This site, on a Dabb family protein from Enterobacterales, asks a binder to deal with charged and nonpolar groups side by side. On one target helix, K50 and E51 lie among small alanines and the aromatic F55, while a second helical stretch offers K106, L107 and L110. Covering such a surface means stripping water from polar groups, which is costly unless they find new partners.

Target sequence: MRYIQEYCNTATYFLSYLGRIRFQEPCMIRHILLLKFTSDIKEQQLAAIKEAFIFIQHQIKGIFSVEWGNNISSENKNKGFTHAVTITFYDHKTLSNYLSHPAHNKLKELILDSVEDIIVFDYEVA

The starting binder is a 118-residue nanobody: QVQLQESGGGLVQPGGSLRLSCIASGRTSSLLTVGWFRQVPGKERTFVSGIILLYDYPYYVNSVKGRFTISRDRAKNTVYLQMNSLKPEDTAVYYCAARESVDGGYYWGQGTQVTVSS

Structure prediction before any mutation:
């Protein structure tokens, strides 16, 4: 079982069927950001930030999709985080490239004064 | 309503440069982005470069990154596309495009021809 944690569902099936054969299937990665904006954020700023996140997929290779949404939960458990961005990457390598990419750094600088807090959560797509 | 007027196209040799201009008029204060698309006959328009106006945040497709630079003059409501190191595959009609929201449609200019050939 020592190779199972390095592979996605397809690689796990292939490994189980063929025993200890190493099979390099890409594990898609969900990169989730929960955003808490400053209280003085304007609608025009939100639109600009959304556009910047949506377009990052055209500037950095290896992004499968970018999703943007506002909280619609009625449970009152969002703790002031009102928006989410989910960036899905084809594999761990493309996530790593994204995190060090100049376009990612410019995006971080763009939102710095508008974001009060952020939660980042990454996981492998099963 | 927004109106866009392109200029600056022309014929240039490979390795040459052109600067396209896009003047926006009308209700321009509500615009989110202005950018450039290009179209080769028989193909769909493809995105080239854009700028998010609130932050002067430029973005480019990979095929033009490092060769093209988008910028704007706020006072003149004009967006520029400086195109350097031009290649024959950059030959297209270039359209200025603008939109008020991420989910909205584009306002389009009438286009300006760029031809790169020896």
């Amino acid at each position: 079982m020592r190779y199972i944690q390095e592979y996605c569902n397809t690689a796990t099936y292939f490994l189980s069927y063929l025993g200890r054969i190493r099979f390099q299937e890409p594990c898609m990665i969900r990169h989730i950001l929960l955003l808490k904006f400053t209280s003085d954020i304007k609608e025009q700023q939100l639109a600009a930030i959304k556009e910047a996140f949506i377009f990052i997929q055209h500037q950095i290779k290896g992004i499968f999709s970018v999703e943007w949404g506002n909280n619609i939960s009625s449970e009152n458990k969002n703790k002031g985080f009102t928006h989410a961005v989910t960036i899905t990457f084809y594999d761990h390598k493309t996530l790593s490239n994204y995190l060090s990419h100049p376009a990612h750094n410019k995006l971080k600088e763009l939102i710095l004064d508008s974001v009060e807090d952020i939660i980042v959560f990454d996981y492998e797509v099963a | 309503q927004v109106q866009l007027q392109e200029s600056g196209g022309g014929l240039v040799q490979p390795g040459g440069s052109l600067r396209l201009s896009c003047i926006a008029s009308g209700r321009t204060s509500s615009l989110l982005t202005v950018g450039w698309f290009r179209q080769v006959p028989g193909k769909e328009r493809t995105f080239v470069s854009g700028i998010i106006l609130l932050y002067d945040y430029p973005y480019y497709v990979n095929s033009v990154k490092g060769r093209f630079t988008i910028s704007r003059d706020r006072a003149k409501n004009t967006v520029y596309l400086q195109m350097n190191s031009l290649k024959p595959e950059d030959t297209a009609v270039y359209y200025c495009a603008a939109r008020e929201s991420v989910d909205g449609g584009y306002y389009w200019g009438q286009g300006t021809q760029v031809t790169v050939s020896s």

Numbering is sequential along each chain and follows no antibody scheme. All structures and binding effects described here come from computation, and however believable, they remain predictions.

## V102→P

In the binder's CDR3, V102 rests against target K50 and E51. With proline here, the design ranks higher and becomes the best design so far. P102 keeps both contacts and adds target A47, although binder Y59 loses its hydrogen bond to E51. The compact ring probably fits the helix well and may also steady the loop.

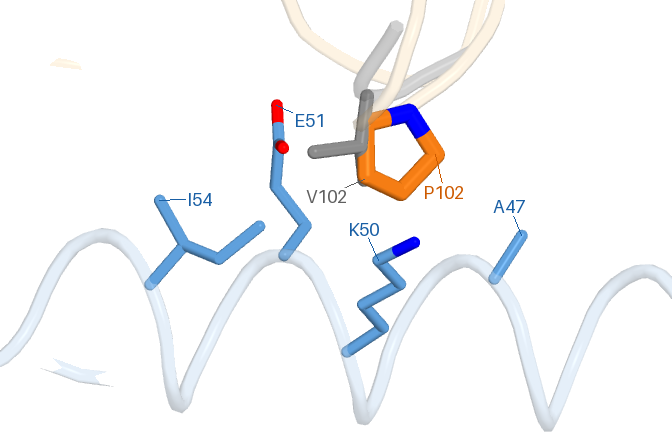
V102→P near target A47, K50, E51 and I54, with the old side chain gray, the new one orange and target residues blue. Each close-up shows one of several predicted models, with close polar atoms joined by dashes; the text counts only contacts that most of the models share.

## T33→R

T33, in the binder's CDR1, touches target E51 and hydrogen-bonds to it. Arginine makes a far poorer predicted binder and is dropped. No reliable bound arrangement emerges. The charge should suit a glutamate, so the likelier trouble is the side chain's length.

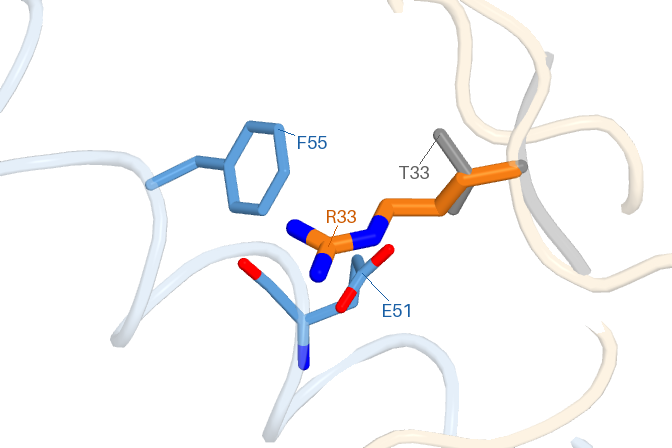
T33→R laid onto the earlier design's pose, beside target E51 and F55.

## D103→W

Binder D103, in CDR3, forms a salt bridge with target K50. Computed binding goes down sharply with tryptophan, so the aspartate stays. W103 still lies against the lysine, but nonpolar contact apparently cannot make up for the lost charge pair.

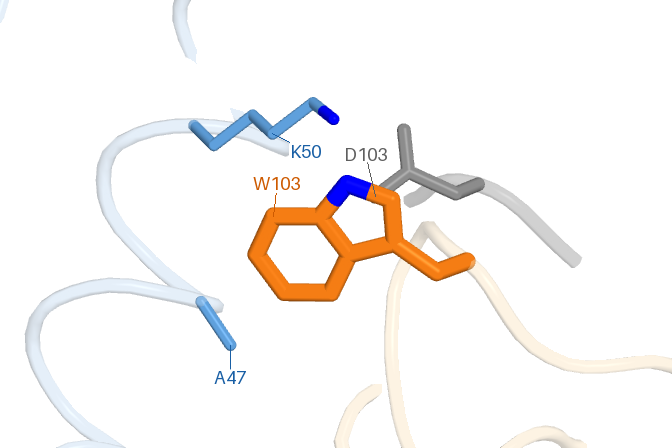
D103→W with target A47 and K50.

## I52→H

In CDR2, binder I52 covers target A48, E51 and A52. The histidine design ranks far lower and is set aside. It has no dependable pose to inspect, but a flat, polar ring is plausibly a poor match for two alanine methyl groups.

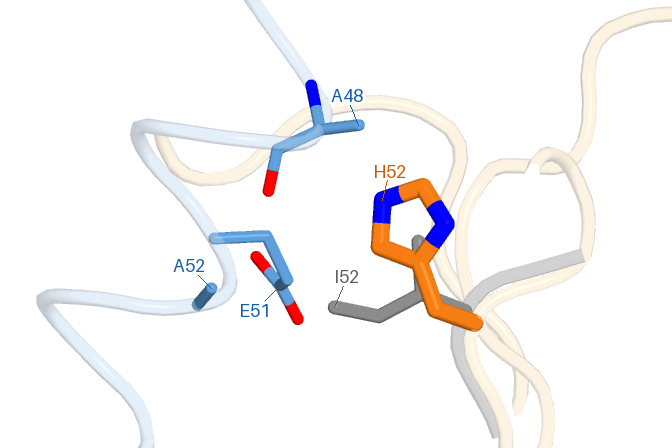
I52→H with target A48, E51 and A52.

## L32→W

Binder L32, in CDR1, sits against target A47, A48 and E51. Tryptophan makes the modelled interaction much weaker, and leucine is retained. The complex cannot be placed with confidence. Alanines let a partner come close to the helix backbone, which may leave no room for an indole.

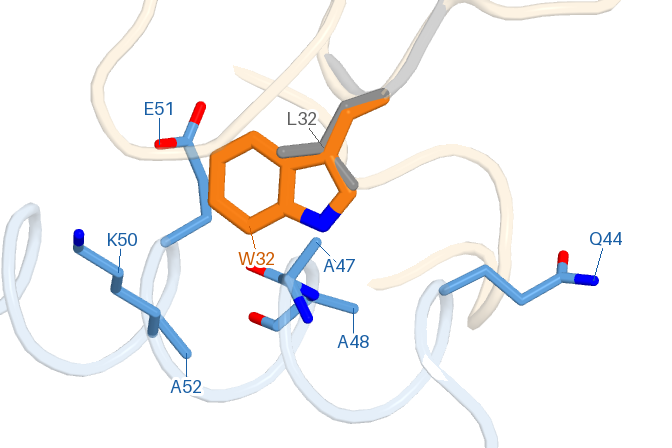
L32→W overlaid on the earlier design's pose, with target Q44, A47, A48, K50, E51 and A52.

## T33→H

Histidine now replaces binder T33, which contacts and hydrogen-bonds to target E51. Computed binding is essentially unchanged, so the best design so far keeps threonine. H33 preserves both interactions and reaches target F55, while binder P102 loses touch with E51. Gain and loss may cancel; the position evidently accepts some extra bulk when the hydrogen bond survives.

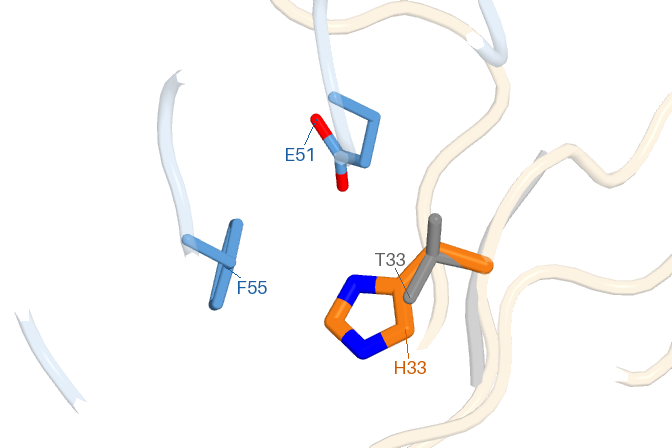
T33→H next to target E51 and F55.

## R99→S

R99, in the binder's CDR3, makes a salt bridge with target E51. The serine design is a much poorer predicted binder and goes no further. S99 has no lasting contact with the target, and binder T33 also loses its hydrogen bond to E51. Arginine seems both to balance the glutamate's charge and to help hold it for other partners.

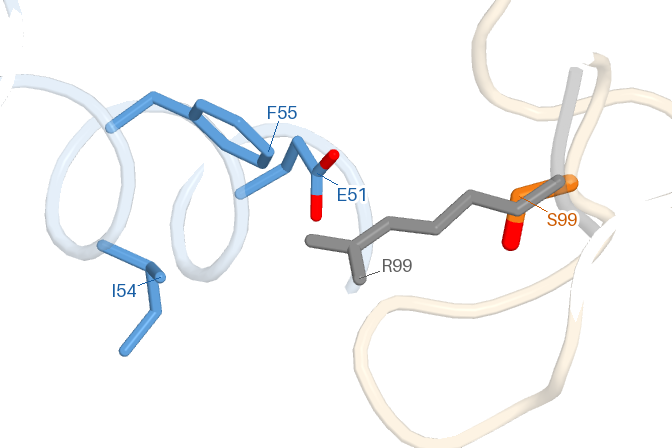
R99→S with target E51, I54 and F55.

## R99→E

This mutation reverses the charge of binder R99, the salt-bridge partner of target E51. The design ranks far lower, and arginine remains. No convincing complex is found, as might be expected if two carboxylates face each other. Together with the serine result, this argues for a positive charge that can reach E51.

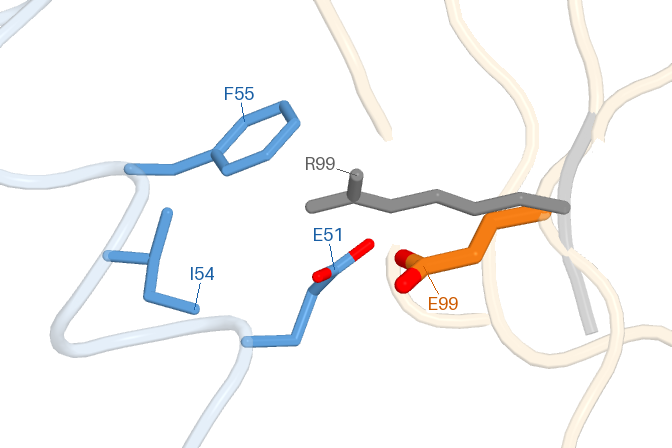
R99→E placed on the earlier design's pose, near target E51, I54 and F55.

## L54→R

Binder L54, in CDR2, leans on target Q44, Q45 and A48. With arginine, computed binding goes down, and the mutation is discarded. R54 still meets Q45 and A48 but loses Q44. It gains no hydrogen bond or salt bridge, so its charge probably brings little in return.

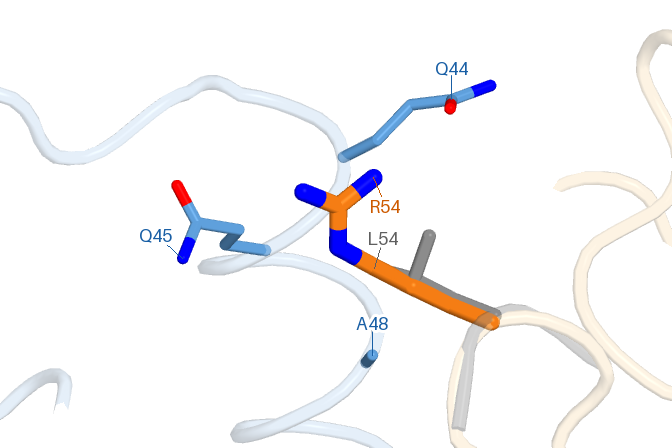
L54→R beside target Q44, Q45 and A48.

## T33→S

Serine removes a methyl group from binder T33 while keeping the hydroxyl that bonds to target E51. The modelled interaction gets stronger, making this the best design so far. S33 holds the hydrogen bond and touches both E51 and target F55. Elsewhere, binder N62 gains a backbone-to-backbone hydrogen bond with target H58, and binder L54 slips off Q44. The smaller residue may let the whole nanobody settle differently.

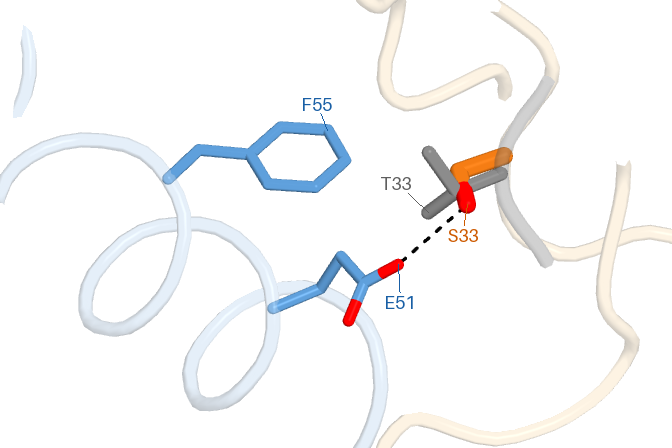
T33→S with target E51 and F55.

## G105→P

Binder G105, in CDR3, has no consistent contact with the target. Proline gives a better predicted binder and is carried forward alongside P102 and S33. P105 stays clear of the target too, so its own contacts cannot explain the gain. In CDR2, however, L54 regains target Q44, Y55 hydrogen-bonds to target Q45, and Y57 reaches target A52. Binder S33 and I52 both leave target F55, and S33 retains only its hydrogen bond to E51. Proline may restrain CDR3 and thereby shift how the other loops sit.

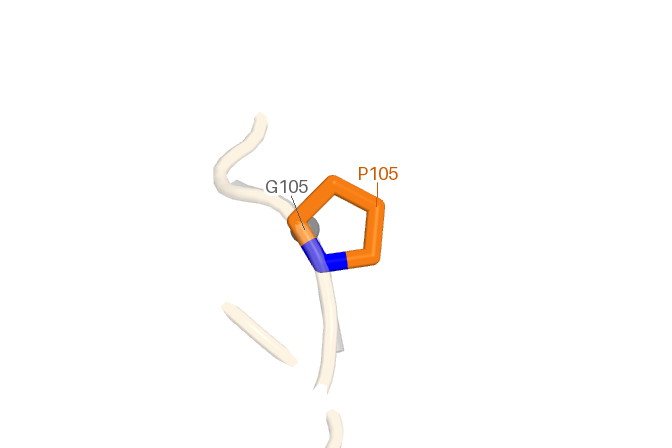
G105→P, with no target residue close enough to be drawn.

## I52→N

Asparagine puts an amide in place of binder I52, which lies over target A48, E51 and A52. The design ranks lower, so isoleucine stays. N52 touches A48 and hydrogen-bonds to E51, but both it and binder Y57 lose target A52, while binder Y59 moves against E51 and A52. As with histidine, a polar group seems to serve this alanine patch less well than an aliphatic one, even with an added hydrogen bond.

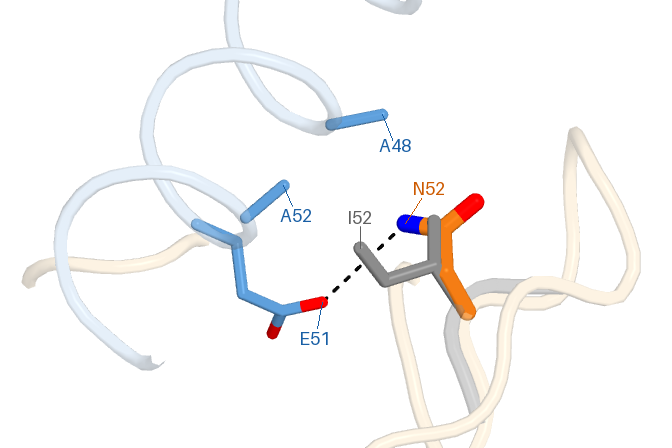
I52→N with target A48, E51 and A52.

## Y57→I

Binder Y57, in CDR2, contacts target A52, K106, L107 and L110 and hydrogen-bonds to the L107 backbone. The modelled interaction gets weaker with isoleucine, which is not kept. I57 reaches only L110. Binder Y55 and Y59 lose their hydrogen bonds to target Q45 and E51, respectively, despite some added packing by binder S33 and I52. Tyrosine's length and hydroxyl probably let it tie the two helical stretches together.

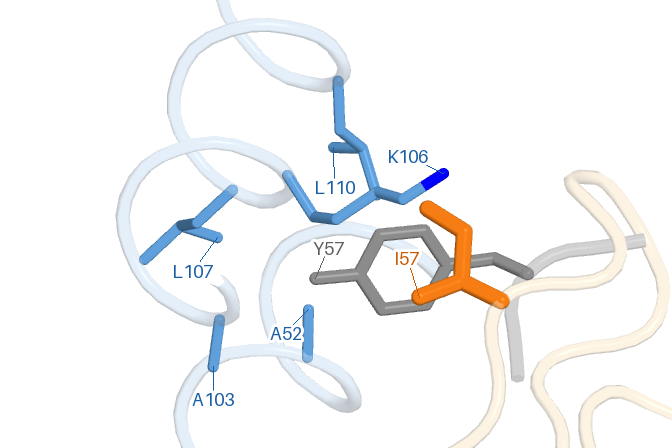
Y57→I among target A52, A103, K106, L107 and L110.

## P102→R

Binder P102 nestles against target A47, K50 and E51. Arginine sends computed binding far down, so proline is retained. There is no trustworthy pose from which to read a cause. Valine and proline are both compact and uncharged, whereas arginine may crowd the helix or be repelled by K50.

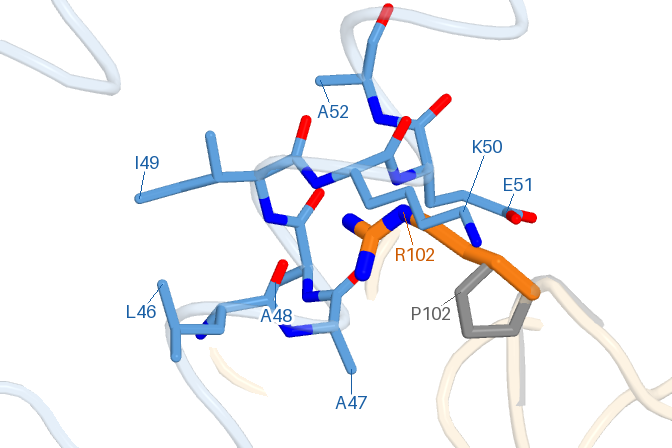
P102→R laid onto the earlier design's pose, beside target L46 through A52.

## S33→A

Alanine takes away the hydroxyl with which binder S33 bonds to target E51. The result is a poorer predicted binder, and serine stays. A33 touches E51 and target F55 but cannot make the hydrogen bond. Some packing is gained elsewhere, yet binder Y55 loses its bond to target Q45, and binder Y57 loses target A52 and its bond to the L107 backbone. Across the substitutions here, a short hydrogen-bond donor appears to fit best; smallness alone is not enough.

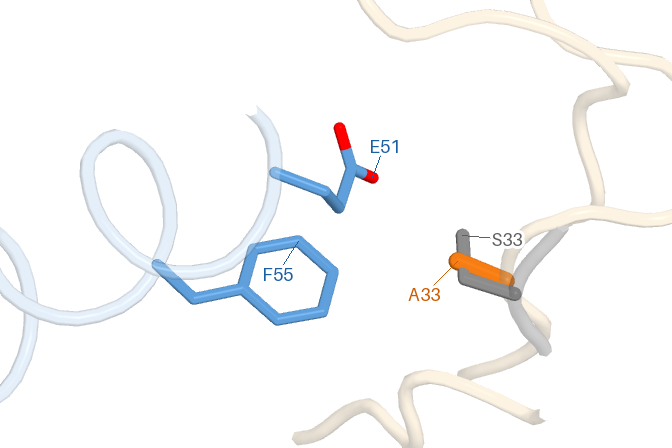
S33→A near target E51 and F55.

## Y55→L

In CDR2, binder Y55 hydrogen-bonds to target Q45 and lies against A48 and L110. The leucine design ranks much lower and is not adopted. L55 keeps only A48. Binder Y57 trades its bond with the target's L107 backbone for one with Q59, and binder Y60 loses its backbone bond to Q59. Leucine probably lacks the reach and the polar tip to hold both helices, unsettling its neighbours as well.

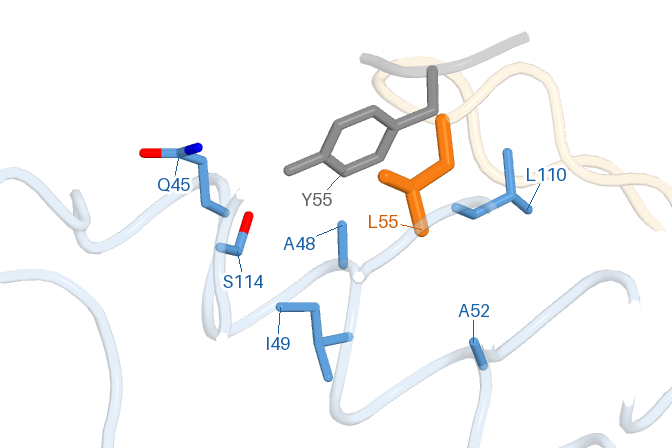
Y55→L with target Q45, A48, I49, A52, L110 and S114.

## What this target wants

The best design overall carries T33→S, V102→P and G105→P. It ranks far higher than the starting nanobody, and its interface is predicted with confidence.

Final sequence: QVQLQESGGGLVQPGGSLRLSCIASGRTSSLLSVGWFRQVPGKERTFVSGIILLYDYPYYVNSVKGRFTISRDRAKNTVYLQMNSLKPEDTAVYYCAARESPDGPYYWGQGTQVTVSS

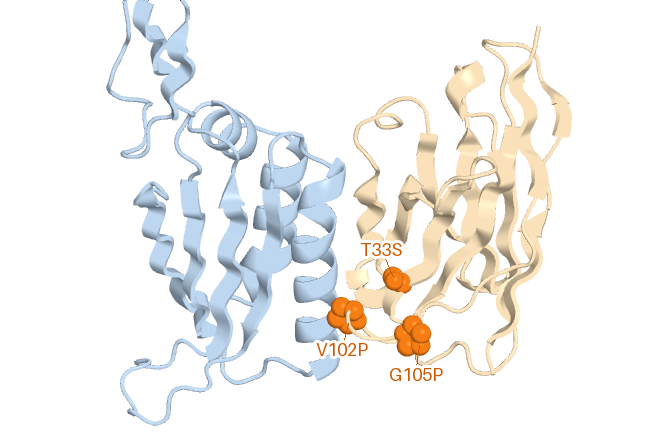
The whole final complex, with the target pale blue, the binder pale orange and side chains that differ from the start as orange spheres.

The predictions favor a specific partner for each of the target's neighbouring charges: binder R99 and a short donor such as S33 for E51, and binder D103 for K50. Around them, they favor modestly sized nonpolar residues, with binder L32, I52 and P102 covering the target's alanines and L54 resting on Q44 and Q45. Tyrosines are preferred at binder positions 55 and 57, where they span the two helical stretches and add hydrogen bonds. Proline at binder position 105 helps without touching the target. Binder F47, Y59, Y60 and N62 extend the modelled interface along target F55, H58, Q59 and K61, though none was mutated.

The predictions weigh against giving up either salt bridge, placing polar residues at binder position 52, or swapping the tyrosines at 55 and 57 for shorter aliphatic residues. They also disfavor large side chains close to the target helix, such as tryptophan at binder position 32 or arginine at 33, 54 or 102.